Client: The site mixes greasy helical side chains with charged ones and exposed backbone, so a binder has to cover the former without stranding the latter. How does my nanobody fare against this nucleotidyltransferase domain-containing protein from Mesorhizobium sp.?

Target: MKSRSLLQAAGVFEMIFACRVAGICSDWYVFGSVARGAQLPSDIDILCIVQKPGDVSAVYRASEVHLLRAPIHLRILSVENEASLNFIKRCSAVPLL

Starting nanobody: QVQLQESGGGLVQAGGSLRLSCAASGTTFRLSAMGWYRQAPGKERELVAGISSSGITYYADSVKSRFTISRDNAKNTVYLQMNSLKPEDTAVYYCAAKLRGGTATRYWGQGTQVTVSS

The predicted pose of the binder on its target:
């Protein structure tokens, strides 16, 4: 609840929308202190999982200008990388949208 | 590292125009997203306009249609064309660069004062 308002103010949902308008099949998560409920985090940790490995650079291109709005730390993994790394479980990442 | 130098600020009457420039030194300008931010006394610094390394732009609602951001990669320079200026646009304007990647780190210029008189 509180995390959603923080993420909205930071432009995170606008960033996600830009990627979806660009046609990128992606799933989005928050992790780190914001996922644990921090109200005044120094950074906002966001994870994006893309279906195609070639879409990693496309996500960055669509999101890049939105990353100027707030101190967002964006991590982008393919489905294959996530299957190998198990990042979502290890970092207790929470799904968005 | 990236070093940024703003120029083009000054005093202008309401309704007037200014063009700010931000010259970047360093090897990574082409790979950077660039932003213009402003800070009025007693207020938080806010993003006014941004431009991605590939030229995708963003504008705050308060300046949309009046301000235009552009970049010239050959000159390692980003510009902010400010038209129809209002007294509430008075602030110190800062250029910032965010290097390619997911890091939150930004490099800042020293700022240039813009003062819009009524």
């Amino acid at each position: 609840m509180k995390s959603r308002s923080l993420l909205q103010a930071a432009g995170v949902f606008e960033m996600i929308f830009a990627c979806r308008v660009a046609g990128i099949c992606s799933d989005w998560y928050v992790f780190g202190s914001v996922a644990r409920g921090a109200q005044l985090p120094s950074d906002i940790d966001i994870l994006c999982i893309v279906q195609k490995p070639g879409d990693v650079s496309a996500v960055y291109r669509a999101s890049e200008v939105h990353l100027l709005r707030a101190p967002i730390h964006l991590r982008i993994l393919s489905v294959e990388n996530e299957a190998s790394l198990n990042f979502i479980k290890r970092c207790s990442a929470v799904p968005l949208l | 590292q990236v070093q940024l130098q703003e120029s083009g600020g000054g005093l202008v009457q309401a309704g007037g125009s200014l063009r700010l420039s931000c010259a970047a030194s360093g090897t990574t300008f082409r790979l950077s997203a660039m932003g213009w931010y402003r800070q009025a006394p007693g207020k938080e610094r806010e993003l006014v306009a941004g431009i991605s390394s590939s030229g995708i732009t963003y504008y705050a609602d308060s300046v949309k249609s009046r301000f235009t951001i552009s970049r010239d990669n050959a000159k390692n320079t980003v510009y902010l064309q400010m038209n129809s200026l209002k007294p509430e646009d008075t602030a110190v304007y800062y250029c910032a660069a965010k290097l390619r990647g997911g890091t939150a780190t930004r490099y800042w210029g020293q700022g240039t004062q813009v003062t819009v008189s009524s």

Consultant: All structures and effects here come from calculation, with no experiment behind them. Numbering is sequential along each chain. The nanobody's CDR2 loop meets target Glu64 and Val65, its framework covers target Leu68, and CDR3 reaches from target Tyr60 to Leu74.

Client: What if nanobody Ser32 goes to Trp, Ser53 to His and Thr57 to Ile?

Consultant: Predicted binding is weaker. In CDR2, His53 keeps serine's hydrogen bonds to target Glu64, while Trp32 in CDR1 loses a faint contact with it. The contacts offer little explanation.

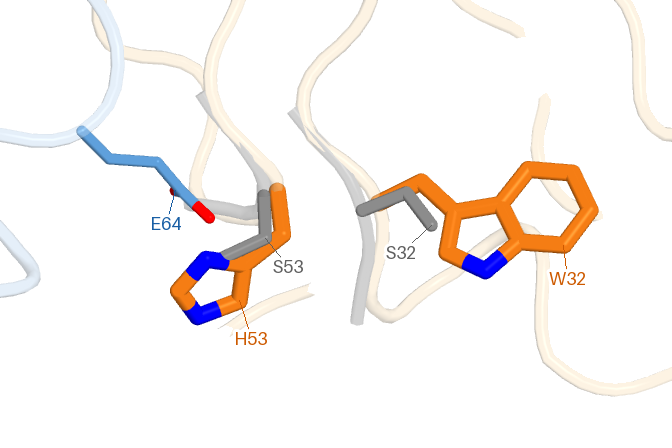
Ser53 to His and Ser32 to Trp beside target Glu64, with old side chains gray, new ones orange and target residues blue. In every panel, a dashed line is a polar contact in that particular model; a bond that most other predictions lack is treated as absent in the text.

Client: Ser54 to Gly, Thr103 to Leu and Arg106 to Tyr?

Consultant: The calculation disfavors this candidate. In CDR3, Tyr106 bonds to the backbone of target Leu67 in place of Ala70, and the other two positions lose marginal contacts.

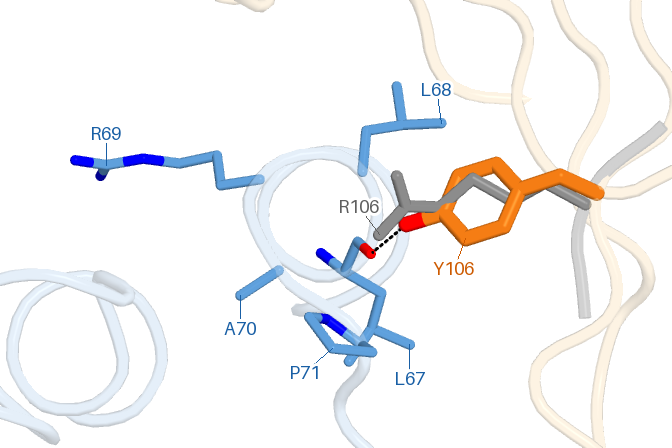
Arg106 to Tyr beside target Leu67 through Pro71.

Client: Ser52 to Leu, Arg100 to Met and Gly101 to Ile?

Consultant: It is predicted to bind much more weakly, with no reliable placement. Ser52 originally lies against target Glu64 and Arg100 against target Tyr60; greasier replacements may fit these partly polar surroundings poorly.

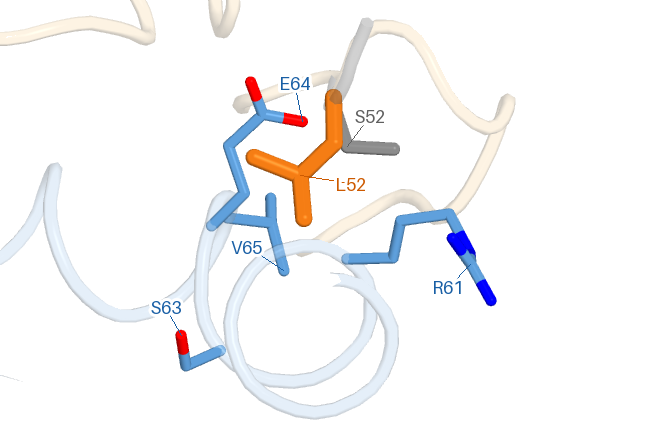
Ser52 to Leu, overlaid on the earlier pose, near target Glu64 and Val65.

Client: Gly50 to Met, Lys98 to Asp and Gly101 to Ile?

Consultant: Predicted binding is far weaker, and the arrangement is uncertain. Aspartate lacks the long hydrocarbon stem that Lys98 can lay against target Leu67, and filling two glycine positions may cause crowding.

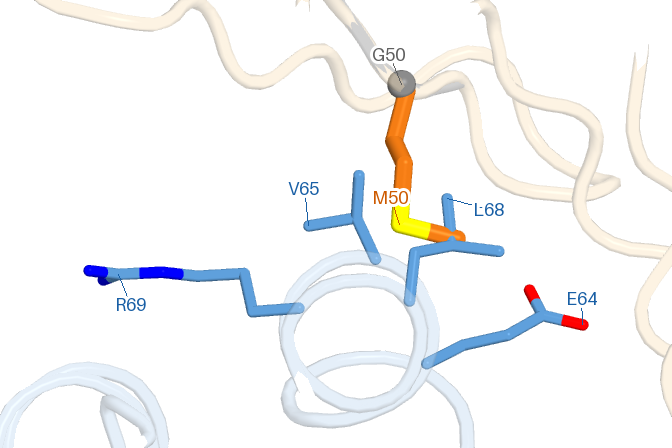
Gly50 to Met, overlaid on the earlier pose, near target Val65 and Leu68.

Client: Leu99 to Ile, Gly101 to Ser and Ala104 to Tyr?

Consultant: This is disfavored. Tyr104 extends alanine's contact with target Pro71 to His73, but binder Gly102 and Arg106 lose their hydrogen bonds to the target backbone, which may outweigh the added surface.

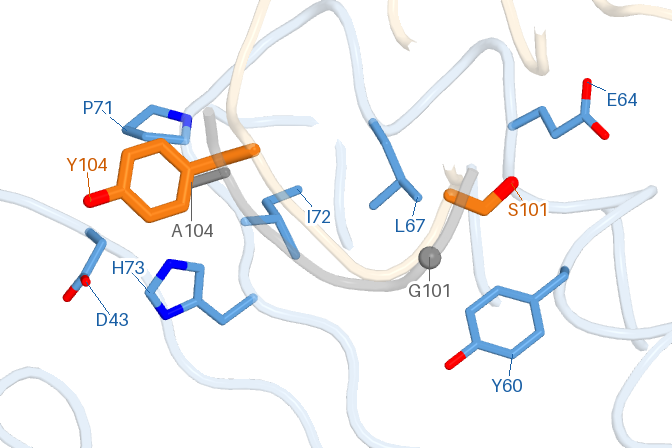
Ala104 to Tyr and Gly101 to Ser near target Tyr60, Pro71 and His73.

Client: Leu99 to Phe, Arg100 to Glu and Arg106 to Lys?

Consultant: The candidate is predicted to bind more weakly. Glu100 still meets target Tyr60, but Lys106 drops arginine's bond to target Ala70, so charge alone seems insufficient there. Binder Gly102 also loses its bond to target Leu74.

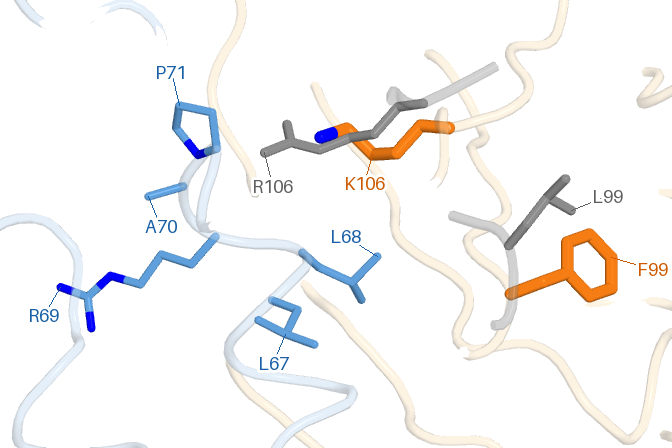
Arg106 to Lys and Leu99 to Phe, with target Leu67 through Pro71.

Client: Thr28 to Ile, Ile56 to Gly and Arg100 to Gly?

Consultant: Predicted binding is weaker. With no side chain, position 100 only grazes target Tyr60, and binder Ala104 leaves target Pro71. A new backbone bond from binder Ala33 to target Glu64 apparently cannot compensate.

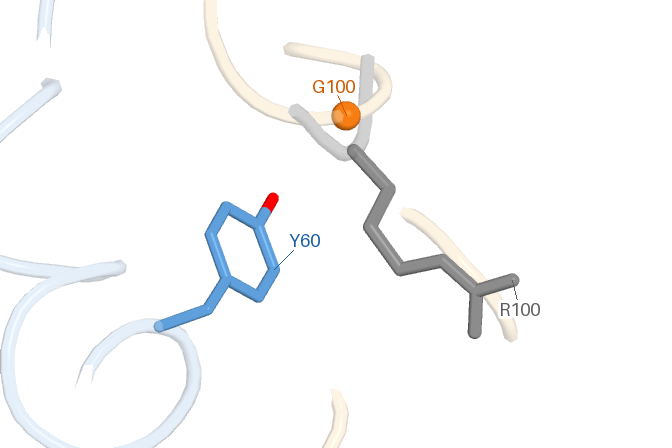
Arg100 to Gly beside target Tyr60.

Client: Ile51 to Val, Ser54 to Asp and Tyr58 to Asp?

Consultant: This candidate is predicted to bind more tightly and becomes the running best. In CDR2, Tyr58 rested against target Val65 and Arg69; Asp58 instead forms a salt bridge with that arginine. Binder Arg100 also pairs with target Glu64, and Ala104 gains a backbone bond to target His73. Complementary charges plausibly help, though no substitution is isolated.

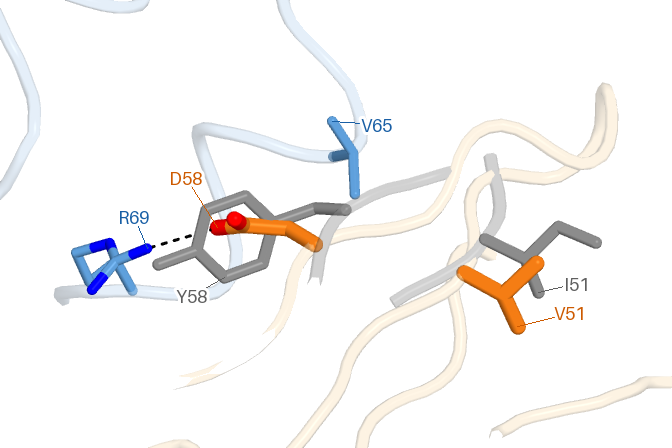
Tyr58 to Asp and Ile51 to Val near target Val65 and Arg69.

Client: On that design, Ser52 to Pro, Arg100 to Lys and Gly101 to Ser?

Consultant: The calculation strongly disfavors it and finds no dependable pose. Proline could distort CDR2 where serine meets target Glu64 and Val65, and lysine may not reproduce Arg100's salt bridge.

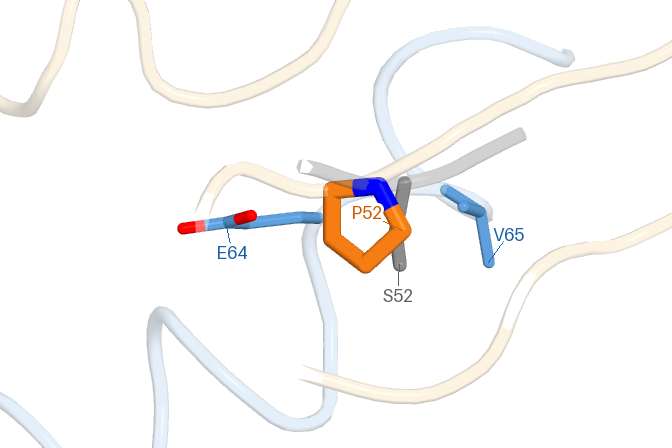
Ser52 to Pro beside target Glu64 and Val65.

Client: Gly50 to Phe, Val51 to Ile and Arg100 to His?

Consultant: Predicted binding is much weaker. Phe50 gains contact with target Val65, but His100 gives up the salt bridge and framework Leu47 leaves target Leu68. The phenyl ring may wedge the surfaces apart.

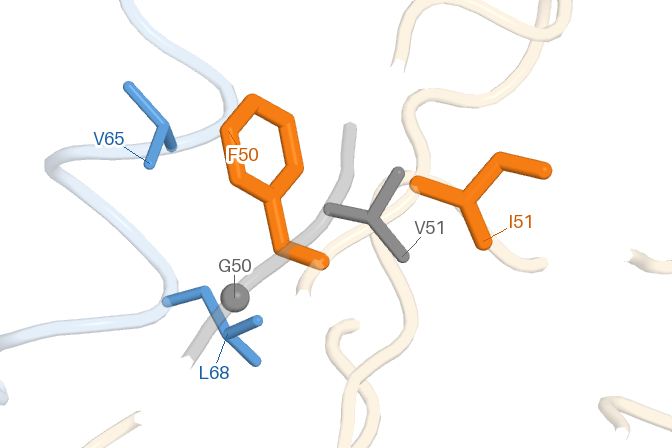
Gly50 to Phe and Val51 to Ile near target Val65 and Leu68.

Client: Ser52 to Gly, Gly101 to Arg and Arg106 to Gly?

Consultant: It is predicted to bind far more weakly. In the running best, Arg106 bonds to the backbone of target Leu67, Leu68 and Ala70, and glycine forfeits all of that. Arg101 engages target Tyr60, but Gly52 loosens its hold on target Glu64.

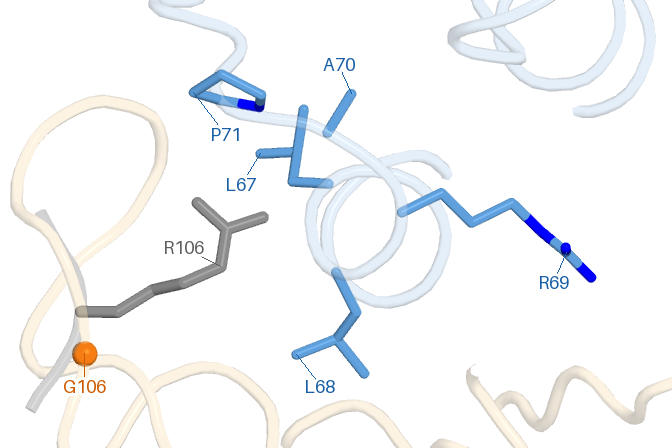
Arg106 to Gly beside target Leu67 through Pro71.

Client: Asp54 to Glu, Lys98 to Thr and Arg106 to Asn?

Consultant: This is heavily disfavored, with no trustworthy docking. Threonine and asparagine may be too short to maintain the contacts around target Leu67 and Leu68.

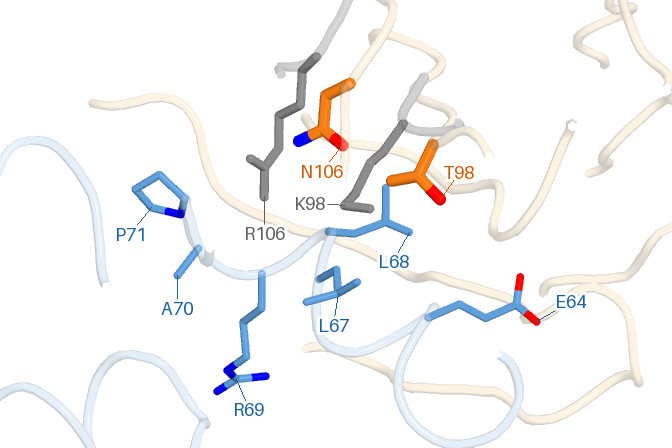
Arg106 to Asn and Lys98 to Thr near target Leu67, Leu68 and Ala70.

Client: Val51 to Ala, Gly102 to Val and Ala104 to Ser?

Consultant: Predicted binding is far weaker. Ser104 adds a hydrogen bond to target His73, but Val102 loses glycine's backbone pairing with target Leu74. That pairing may need a shape that glycine adopts more easily.

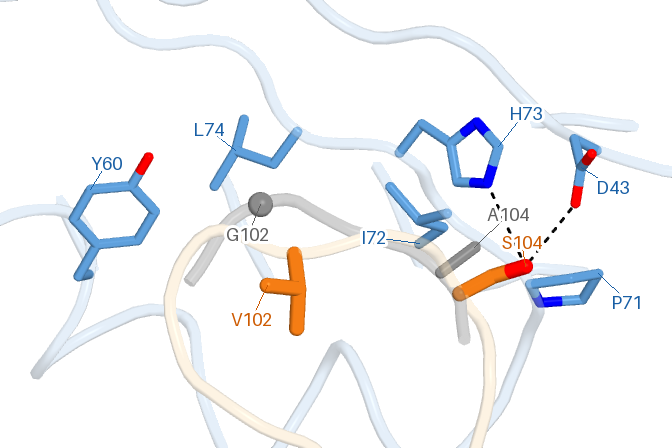
Ala104 to Ser and Gly102 to Val near target His73 and Leu74.

Client: Ser53 to Gly, Asp58 to Glu and Gly102 to Ile?

Consultant: The candidate is predicted to bind much more weakly, and its position is unresolved. It removes Ser53's hydroxyl beside target Glu64 and puts a branched residue opposite target Leu74, possibly disturbing both anchors.

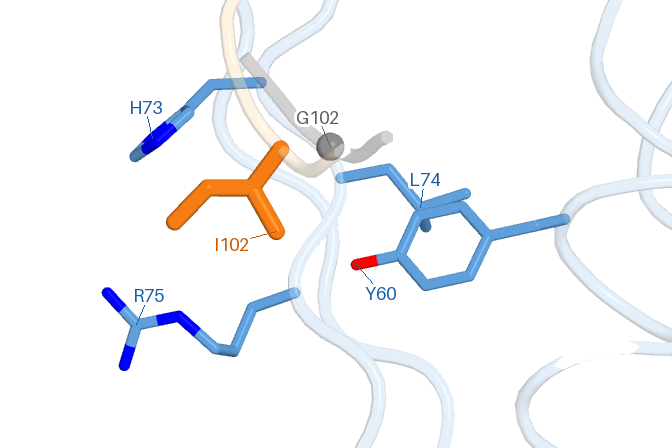
Gly102 to Ile near target His73 and Leu74.

Client: Ser52 to His, Thr57 to Met and Arg106 to Trp?

Consultant: The calculation strongly disfavors it, leaving no credible complex. Histidine may crowd target Glu64 and Val65, and tryptophan cannot match arginine's several hydrogen bond donors.

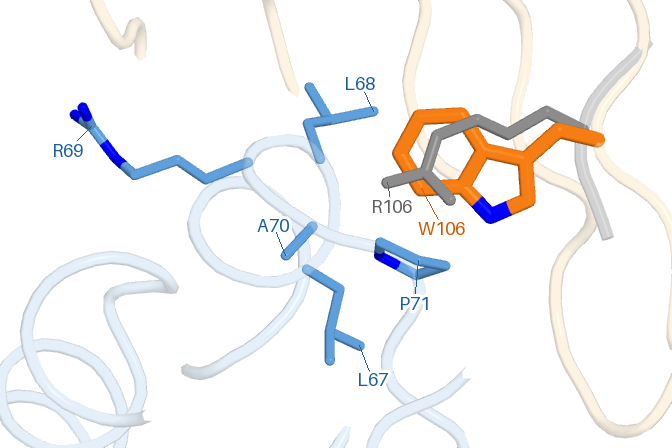
Arg106 to Trp, overlaid on the earlier pose, beside target Leu67 through Pro71.

Client: Met34 to Tyr, Thr57 to Arg and Arg106 to His?

Consultant: Predicted binding is stronger, making this the running best. His106 keeps only the bond to target Leu68's backbone, Tyr34 merely brushes that residue, and Arg57 has no lasting contact. Binder Ser32 now meets target Glu64, Gly101 bonds through its backbone to target Tyr60, and Ala104 reaches target Asp43. Yet the Asp58 and Arg100 salt bridges and the bond to target His73 vanish, so the contacts explain the gain only partly.

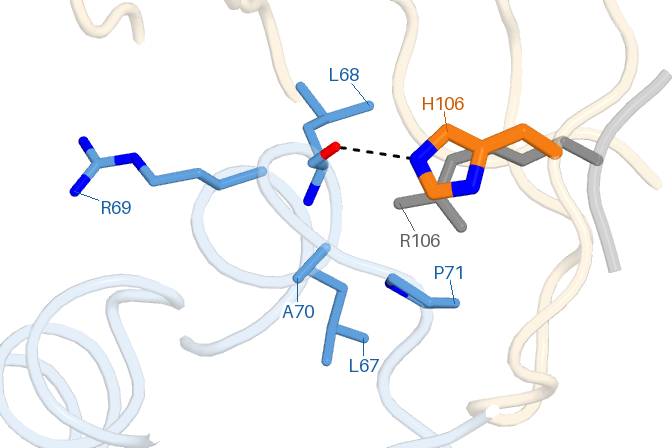
Arg106 to His beside target Leu67 through Pro71.

Client: From there, Ser53 to His, Lys98 to Val and Thr103 to Tyr?

Consultant: It is predicted to bind far more weakly, with no settled orientation. His53 earlier preserved the bonds to target Glu64, so suspicion leans toward shortening Lys98 beside target Leu67 or adding bulk near target His73.

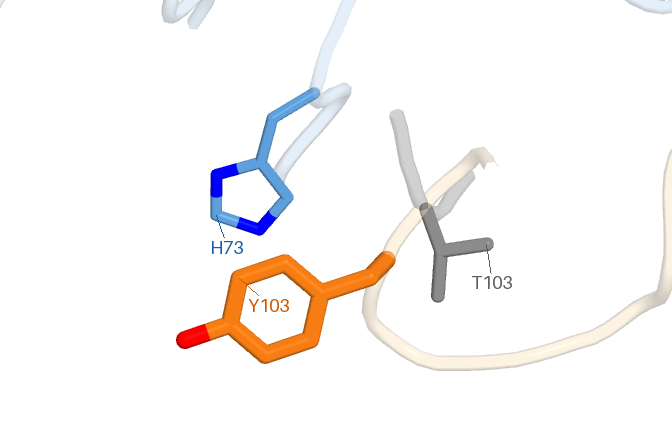
Thr103 to Tyr, overlaid on the earlier pose, beside target His73.

Client: Gly101 to Phe, Gly102 to Asn and Ala104 to Trp?

Consultant: Predicted binding is much weaker, although Asp58 regains its salt bridge. The former glycine positions lose their backbone bonds to target Tyr60 and Leu74, and Trp104 keeps target His73 but loses Asp43 and Pro71. Larger residues seem to stop CDR3 lying close.

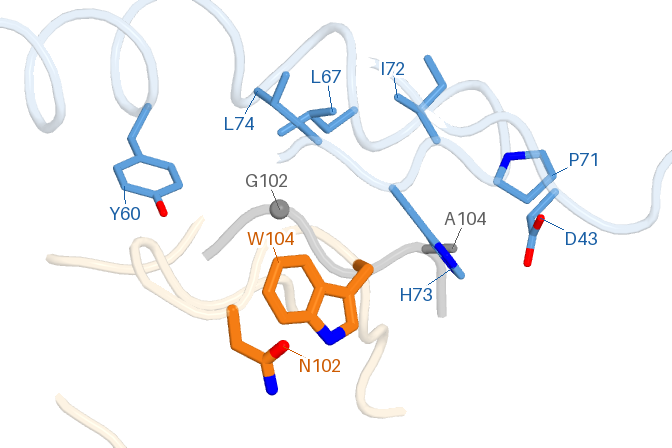
Ala104 to Trp and Gly102 to Asn near target Asp43, Pro71, His73 and Leu74.

Client: Gly35 to Arg, Ser53 to Asp and Gly101 to Leu?

Consultant: This is strongly disfavored, and no placement is convincing. Asp53 could repel target Glu64, while Arg35 would bring bulk and charge next to nonpolar target Leu68.

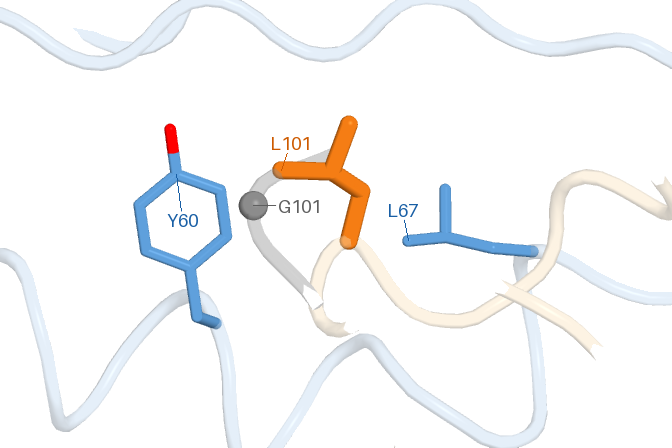
Gly101 to Leu, overlaid on the earlier pose, near target Tyr60 and Leu67.

Client: Which design comes out best?

Consultant: The one carrying Met34 to Tyr, Ile51 to Val, Ser54 to Asp, Thr57 to Arg, Tyr58 to Asp and Arg106 to His. It is predicted to bind far more tightly than the start, with moderate confidence in the interface.

Final nanobody: QVQLQESGGGLVQAGGSLRLSCAASGTTFRLSAYGWYRQAPGKERELVAGVSSDGIRDYADSVKSRFTISRDNAKNTVYLQMNSLKPEDTAVYYCAAKLRGGTATHYWGQGTQVTVSS

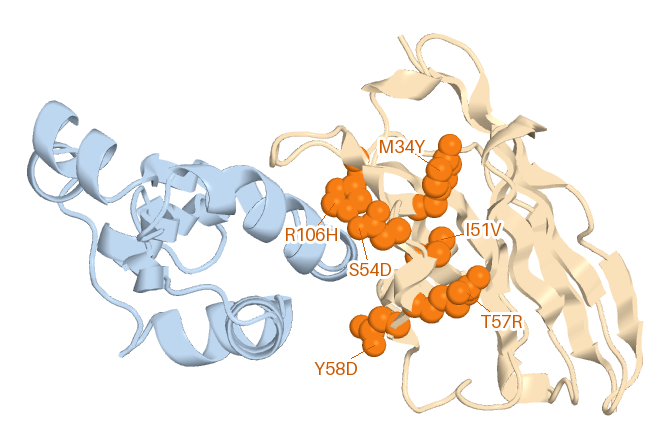
The final complex, with the target pale blue, the nanobody pale orange and substituted side chains as orange spheres.

Client: What does this target want from a binder?

Consultant: The predictions favor small residues around target Glu64, with Ser52 lying against it and Ser53 hydrogen bonding to it. They favor hydrocarbon cover for target Leu67 and Leu68 from Lys98, Ala33 and Leu47, with Tyr37 and His106 bonding to the Leu68 backbone. In CDR3, they favor Gly101 and Gly102 for backbone bonds to target Tyr60 and Leu74, and compact Ala104 against target Asp43, Pro71 and His73. Salt bridges look dispensable, and Asp58 ends up near the like charge of target Glu14.

Since substitutions always came in groups, each preference is an inference. Still, the predictions argue against replacing those CDR3 glycines or Ser52, shortening Lys98, and adding bulk at binder positions 35, 50 or 104.